# A nanobody against the helical surface of a FliG domain

The binder covers a mostly helical surface on a FliG C-terminal domain-containing protein. Two stretches of the target chain form this site, bringing leucines together with polar and charged side chains. None of these binders has been made or assayed, so all structures and outcomes are computed.

Target sequence: MSDLVDFEDLRDLDGSDLRAVLDQVSTEQLLSAMAGTPPGLRRLLLTKLSSSSAVQLEAQINAYGTVSFESAKNAQRALVDALCRLSRAGQVAFDDPEDMVA

Starting nanobody: EVQLVESGGGLVQPGGSLRLSCAASGRLDNINRMGWFRQAPGKGRELVASIILINGETYYPDSVEGRFTISRDNAKRMVYLQMNSLRAEDTAVYYCAALRFFSDIDEPDYWGQGTQVTVSS

The two are predicted to dock like this:
């Protein structure tokens, strides 16, 4: 199911939909996923949030510190799973490839 | 769903101290911040302390700075407010509140029922 959707696909969401996906996971998962995100992609995702949310999230990512590759990937998987759940429920505007199958 | 239950309110003389407790239950994994608000009769609720659960960072408005201390015990799912040097103007109902990561501090997601603190001679 999540095999057709990657963490990088979050860049395709608008700000409100991105926030809805990020709200679906634990704070530890959120920080682990973002701390393990390449800086360019992380900056792109932050630009989609309000200025106050972006500042708050970046500050807590920096305070959280380094994470293992495995922890980051597990947390990113949780975000992809949340994206797919919200898309199938019609709560975010994202075309999940599995929903297109007849 | 998050449930918050405050305790520790009561009657105290000026200059006295009280410690409020907030027991949290339910799905707390996406709660980033907890805080204490108070509401005096005829007034709106105002923030008096907040704490970020994962790192312990605190905030206090000037009116209580140096007198009130918020703390947490994540293992016990507890948040506390130590109130020292209490004054008559601290008389209010005190509410525990919980906020998801992206929630506005002015619009907490969950509230307790409140506990009365009365500072009177």
């Amino acid at each position: 199911m999540s095999d057709l959707v990657d963490f990088e696909d979050l860049r395709d969401l608008d700000g409100s939909d991105l926030r809805a996906v990020l709200d679906q996971v634990s704070t530890e998962q959120l920080l682990s996923a973002m701390a393990g995100t390449p800086p360019g992609l992380r900056r792109l995702l932050l630009t989609k949030l309000s200025s106050s949310s972006a500042v708050q999230l970046e500050a807590q990512i920096n305070a959280y510190g380094t994470v293992s590759f495995e922890s980051a990937k597990n947390a990113q998987r949780a975000l992809v799973d949340a994206l797919c759940r919200l898309s199938r429920a019609g709560q975010v505007a994202f075309d999940d490839p599995e929903d297109m199958v007849a | 769903e998050v449930q918050l239950v405050e305790s520790g309110g009561g009657l105290v003389q000026p200059g006295g101290s009280l410690r409020l407790s907030c027991a949290a239950s339910g799905r707390l994994d996406n709660i980033n911040r907890m805080g204490w608000f108070r509401q005096a009769p005829g007034k709106g609720r105002e923030l008096v302390a907040s704490i970020i659960l994962i790192n312990g960072e605190t905030y206090y408005p000037d009116s209580v700075e140096g007198r009130f201390t918020i703390s947490r015990d994540n293992a016990k799912r507890m948040v506390y407010l130590q109130m020292n040097s209490l004054r008559a103007e601290d008389t209010a109902v005190y509410y525990c509140a919980a906020l998801r990561f992206f929630s506005d501090i002015d619009e907490p997601d969950y509230w307790g029922q409140g506990t009365q603190v009365t500072v009177s001679s």

Residues are numbered sequentially along each chain, without an antibody numbering scheme. Mutations are always in the binder, whose binding loops are CDR1, CDR2 and CDR3, and each design is built from and compared with the best design so far.

## The binding loops against the helices

What happens with N30→D in CDR1 and F101→L in CDR3?

Prediction: Affinity is expected to fall sharply, and neither mutation is kept. Binder F101 lies against target T27, L30, Q56, L57 and Q60, while N30 only grazes the surface. The mutant cannot be placed reliably. Leucine may fit poorly, or the new aspartate may be repelled by target D23, but the two effects cannot be separated.

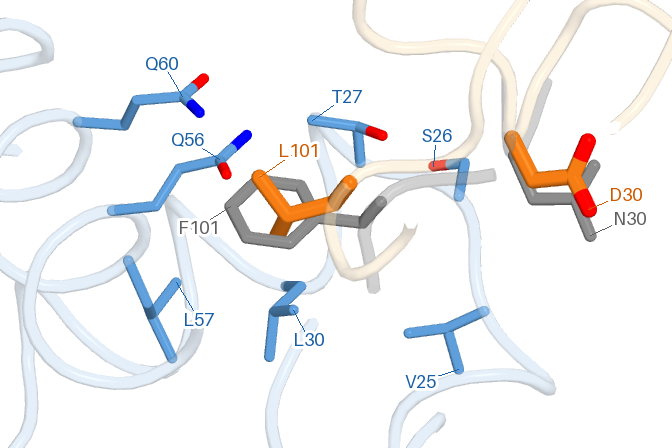
F101→L and N30→D near target T27, L30 and Q60, with old side chains gray, new ones orange and target residues blue. The close-ups each come from a single predicted structure, whose polar contacts are dashed; a bond that most other predictions lack is treated as absent in the text.

How does the binder fare with I31→N in CDR1 and F102→R in CDR3?

Prediction: It is far less likely to bind, by the model, and the pair is dropped. Binder I31 scarcely reaches target T27, but F102 nestles among target R19, L22, L30, L49, S53 and L57. No dependable complex emerges. Arginine plausibly suits this site badly, bringing charge among leucines and close to another arginine.

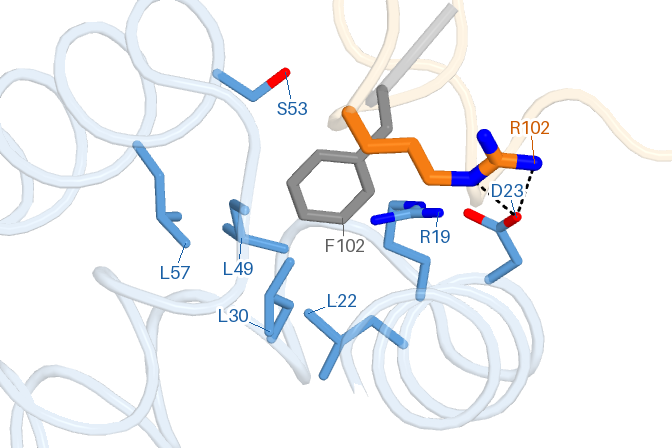
F102→R among target R19, L22, L30, L49 and L57.

What does D29→N in CDR1 do?

Prediction: Predicted affinity is lower, so D29 stays. Both residues form a main-chain hydrogen bond with target T27, but asparagine loses the packing against target S26. The two side chains are similar in size, so the lost charge may also matter.

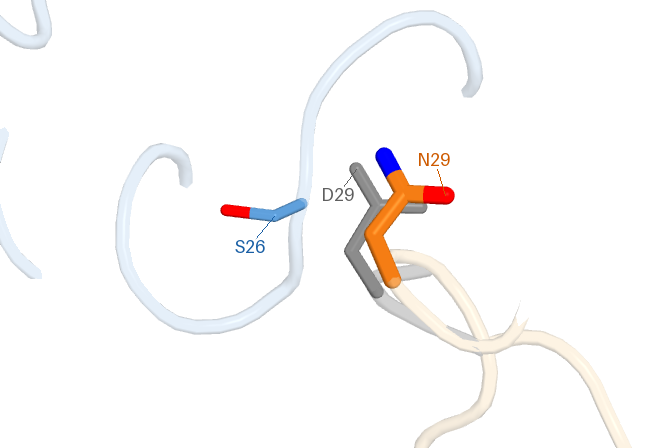
D29→N beside target S26.

What follows from I54→F in CDR2 together with F101→P in CDR3?

Prediction: The pair is expected to enhance affinity, and both mutations are carried forward. Binder position 54 keeps its contact with target Y64 and trades L31 for A63, and an aromatic ring may sit well beside that tyrosine. Proline covers less than F101, retaining target T27 and L30, and the backbone hydrogen bond moves from target Q56 to Q60.

Elsewhere, binder R27 and N30 gain hydrogen bonds to target D23, and binder D29 gains one to target T27, while F102 stops packing against target S53 and L57. Neither mutation can take the credit alone.

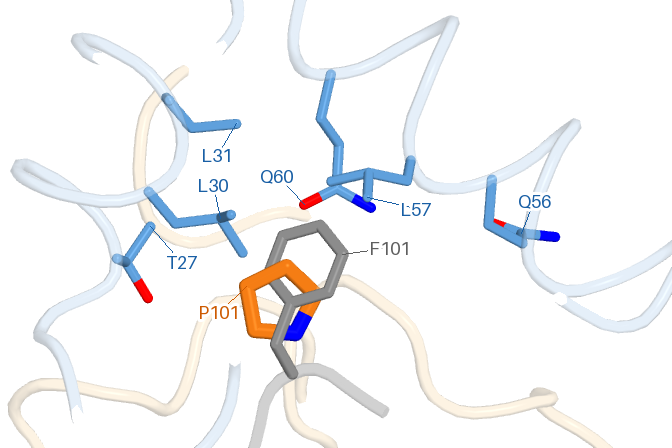
F101→P near target T27, L30, Q56 and Q60.

What if N32→Q in CDR1 accompanies the reversal P101→F?

Prediction: The modelled interaction gets much weaker, so N32 and P101 remain. N32 rests on target T27 and hydrogen-bonds to Q60, and the longer glutamine does neither. Phenylalanine reaches target L57 again, but binder R27 and N30 lose their bonds to target D23. The added hydrophobic contact apparently cannot replace these polar links.

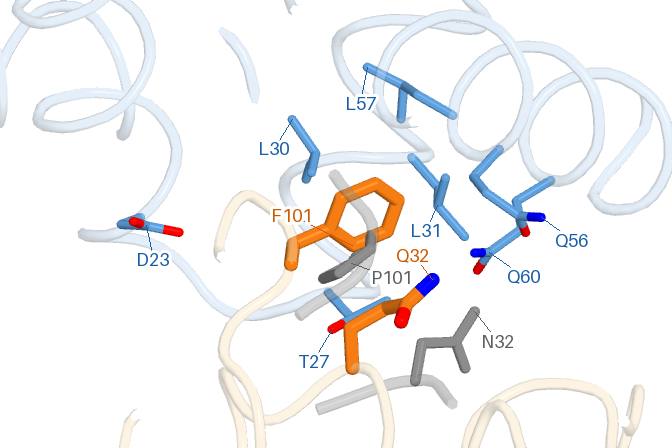
P101→F and N32→Q near target D23, T27, L57 and Q60.

## The polar edges of the site

How does D104→S in CDR3 affect the design?

Prediction: It is expected to reduce affinity greatly and is not kept. Aspartate hydrogen-bonds to target S52, whereas serine only brushes S52 and Q56, perhaps because it is too short. Binder I52 also loses its packing against target Q60.

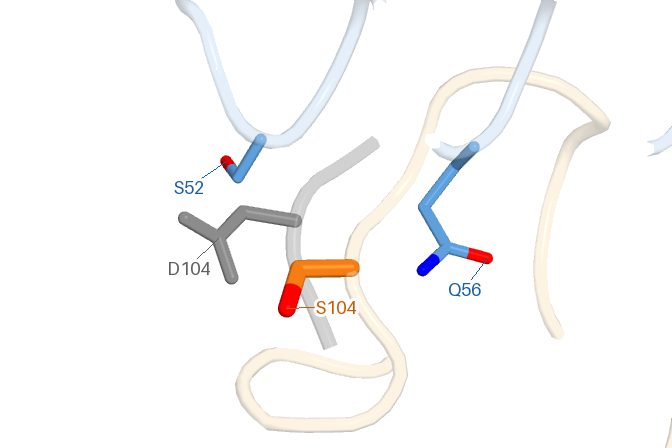
D104→S beside target S52 and Q56.

What comes of N30→Y in CDR1 with S103→Q in CDR3?

Prediction: This design is far inferior by the score and is set aside. Tyrosine spreads over target Q24, V25 and S26 and makes new hydrogen bonds, while Q103 hardly meets the target. Meanwhile, target D23 loses its bonds to binder N30 and R27 and its packing with R100. Those contacts may be worth more than the new ones.

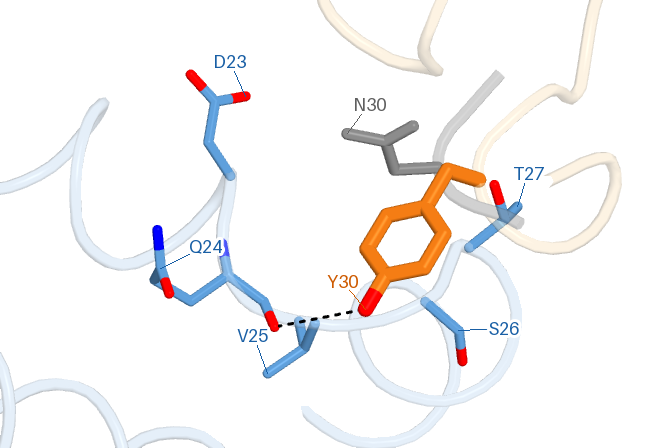
N30→Y along target D23, Q24, V25, S26 and T27.

What does S103→I do by itself?

Prediction: Predicted affinity is much lower, and serine stays. Both residues make only glancing contact near target S53 and Q56, so the contacts do not explain the result. A bulky, branched side chain may disturb the shape of the loop.

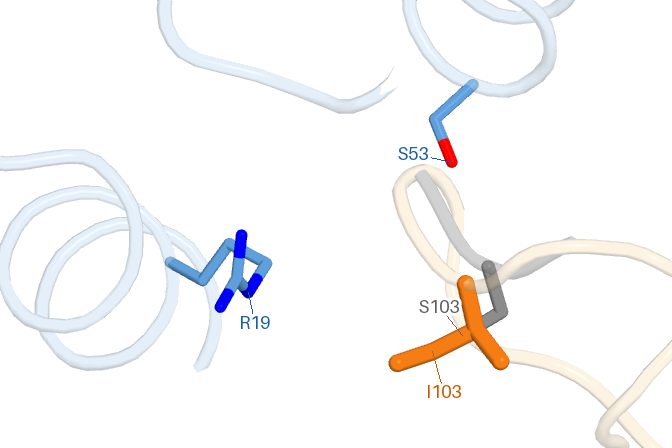
S103→I near target R19 and S53.

## Around target R19, D23, T27 and Q56

What is the effect of two lysines, N32→K and F102→K?

Prediction: By the model, binding is far less likely, and both are discarded. The mutations remove the amide that bonds to target Q60 and the ring that lies against target R19, L22, D23 and L30. The mutant has no trustworthy placement. As with arginine, a charge at binder position 102 is a plausible cause, though it is not isolated.

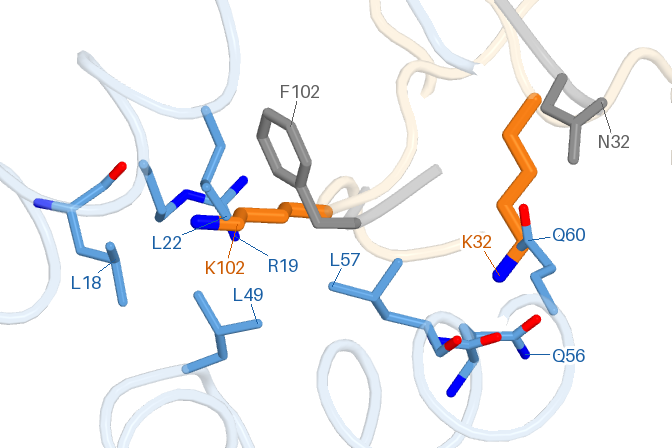
F102→K and N32→K laid onto the earlier design's pose, near target R19, L22, L49 and Q60.

How do I31→V in CDR1 and R100→N in CDR3 fare?

Prediction: They are expected to reduce affinity steeply, and neither is adopted. Binder I31 is marginal to the interface, but R100 forms a salt bridge with target D23, despite the like charge of target R19 nearby. The model finds no convincing arrangement for the mutant, possibly because neutral asparagine cannot make that bridge.

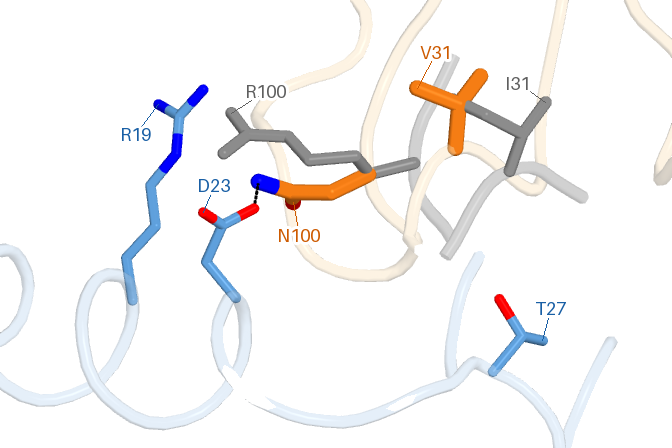
R100→N and I31→V near target R19, D23 and T27.

What about R27→Q in CDR1 with R100→K?

Prediction: Predicted affinity is about the same, and the best design so far stands. Glutamine gives up the bond from binder R27 to the backbone of target D23, but lysine preserves both the packing and the salt bridge with D23. This suggests that positive charge is what position 100 needs.

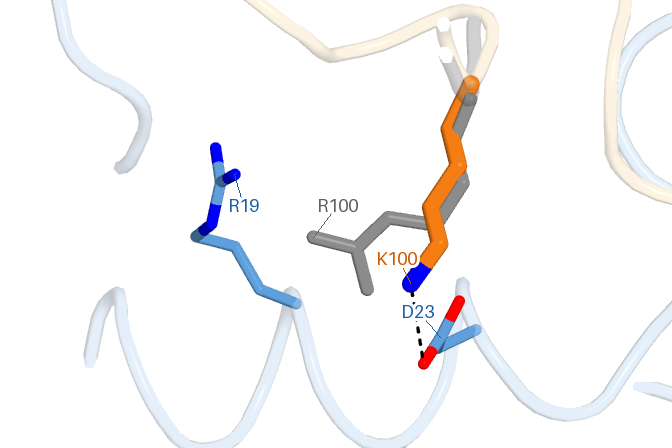
R100→K beside target R19 and D23.

What does I31→V do alone?

Prediction: The modelled interaction is essentially unchanged, and I31 is retained. Either side chain just skims target T27. This points to R100→N as the main cause of the loss when the two mutations are combined.

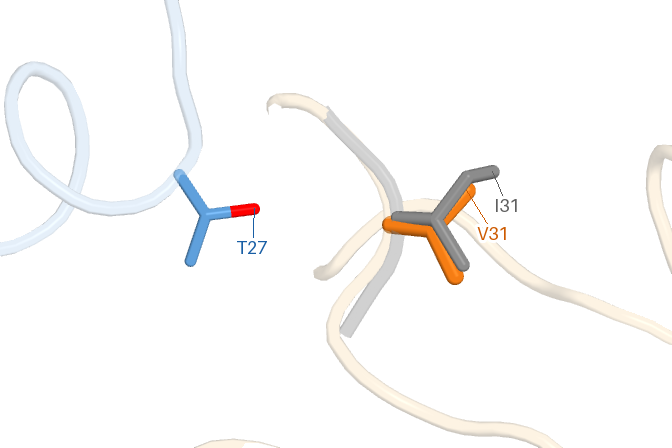
I31→V beside target T27.

What happens with R33→G in CDR1?

Prediction: The design is inferior by the score, so R33 stays. Arginine hydrogen-bonds to target Q56, while glycine makes no lasting contact. Losing that bond may explain the result, and glycine could also loosen the loop.

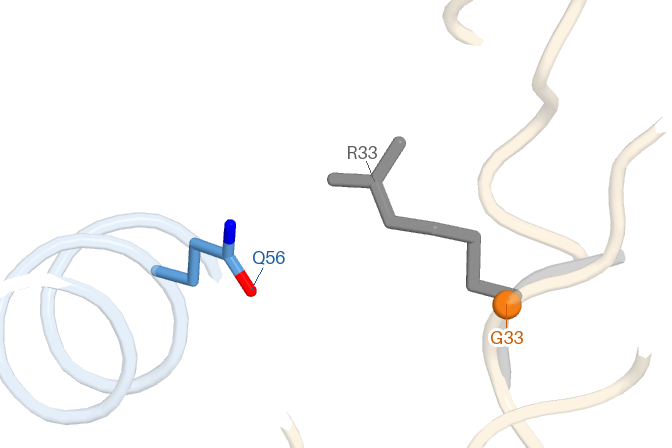
R33→G beside target Q56.

## CDR3 and its neighbors

How does the design respond to P101→S and S103→G in CDR3?

Prediction: The modelled interaction gets stronger, and this becomes the best design so far. Serine exchanges proline's packing and its backbone bond to target Q60 for a hydrogen bond to target T27. G103 makes a backbone hydrogen bond to target S53. Binder R27 gains a salt bridge with target D23, although F102 loses contact with target L30. A more flexible loop may settle more easily, but the gain belongs to the pair.

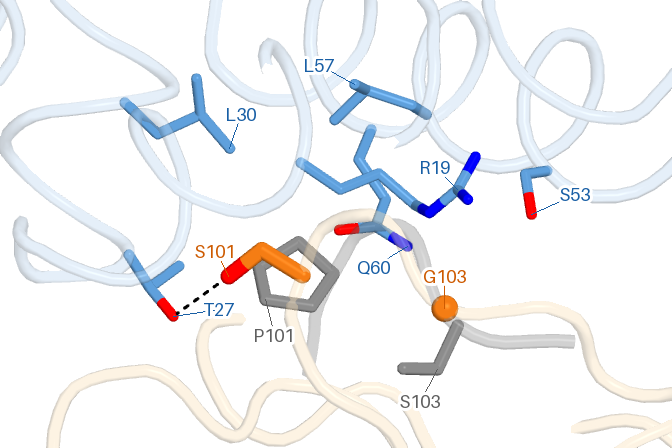
P101→S and S103→G near target T27, L30, S53 and Q60.

What if I31→L in CDR1 is combined with the reversal S101→P?

Prediction: The design is less likely to bind, by the model, and is dropped. Proline regains packing against target T27 and L30, and binder L31 and N30 add backbone bonds to T27. However, serine's hydrogen bond disappears, as do the salt bridge from binder R27 and the hold of binder N32 on target T27 and Q60. Since proline features in an earlier gain, its value may depend on its neighbors.

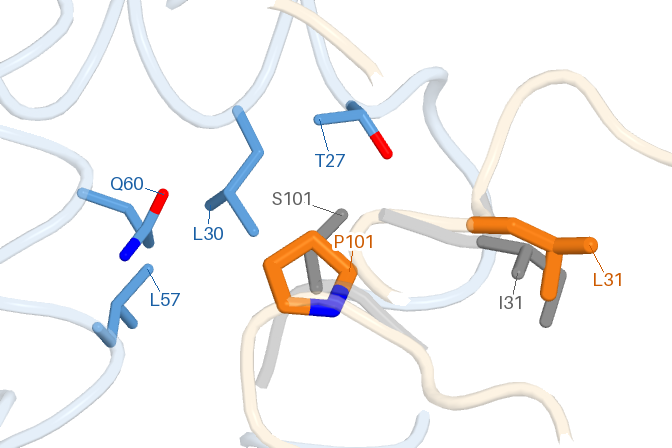
S101→P and I31→L near target T27, L30, L57 and Q60.

What results from F102→M and I105→L, both in CDR3?

Prediction: Predicted affinity is far lower, and neither mutation is kept. Methionine still fits against target R19, L22 and D23, and also reaches L49 and L57. Yet L105 loses isoleucine's contact with target Q56, and binder R27 exchanges its links to target D23 and V25 for a bond to Q24. Keeping these positions hydrophobic appears insufficient, and shape may matter at either one.

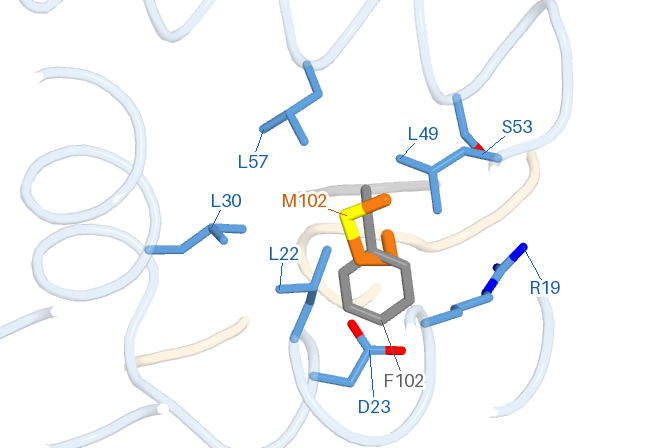
F102→M among target R19, L22, D23, L49 and L57.

What does L99→I in CDR3 do?

Prediction: Predicted affinity is higher, and the mutation is kept. Leucine only grazes target Q56 and isoleucine has no persistent contact, so the effect is probably indirect, through loop shape. Binder S101 gains a backbone bond to target Q60, F102 regains target L30, and D104 bonds to target Q56. In exchange, F102 and G103 lose their backbone bonds to target S53, and D104 loses a bond to target S50.

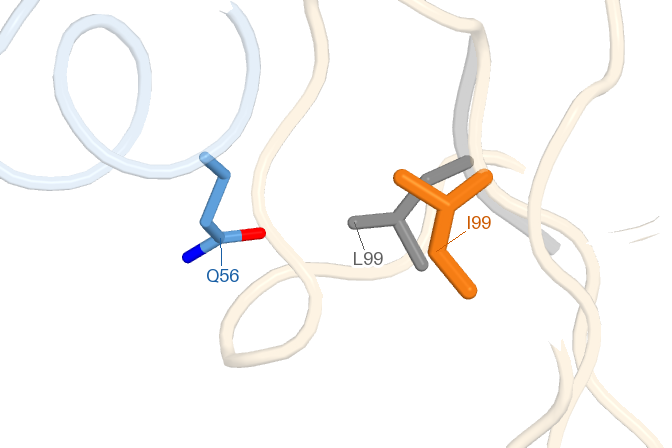
L99→I beside target Q56.

## The whole interface

The best design overall carries I54→F, L99→I, F101→S and S103→G. It is far superior to the starting nanobody by the score, and its interface is predicted with confidence.

Final sequence: EVQLVESGGGLVQPGGSLRLSCAASGRLDNINRMGWFRQAPGKGRELVASIILFNGETYYPDSVEGRFTISRDNAKRMVYLQMNSLRAEDTAVYYCAAIRSFGDIDEPDYWGQGTQVTVSS

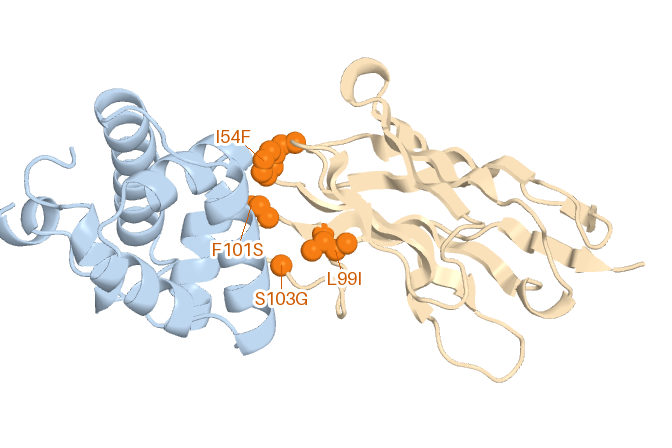
The final complex, with the target pale blue, the binder pale orange and the side chains that differ from the start as orange spheres.

The predictions favor two aromatic contacts set among polar ones. Binder F102 lies against target R19, L22, D23 and L30, and binder F54, introduced as part of a pair, covers target L31, A63 and Y64. Target D23 appears to want a positive partner at binder position 100, either arginine or lysine, with support from N30 and the seemingly more dispensable R27.

Around these, the model favors keeping binder D29 against target S26 and T27, the short amide of N32 at target Q60, D104 at target S52, and R33 and I105 near target Q56. It also prefers isoleucine at position 99 and the small pair S101 and G103. The changes it disfavors are bulk at 103, serine at 104, glycine at 33, asparagine at 29 and, judging from paired mutations, a positive charge at 102, a neutral residue at 100 or a longer side chain at 32.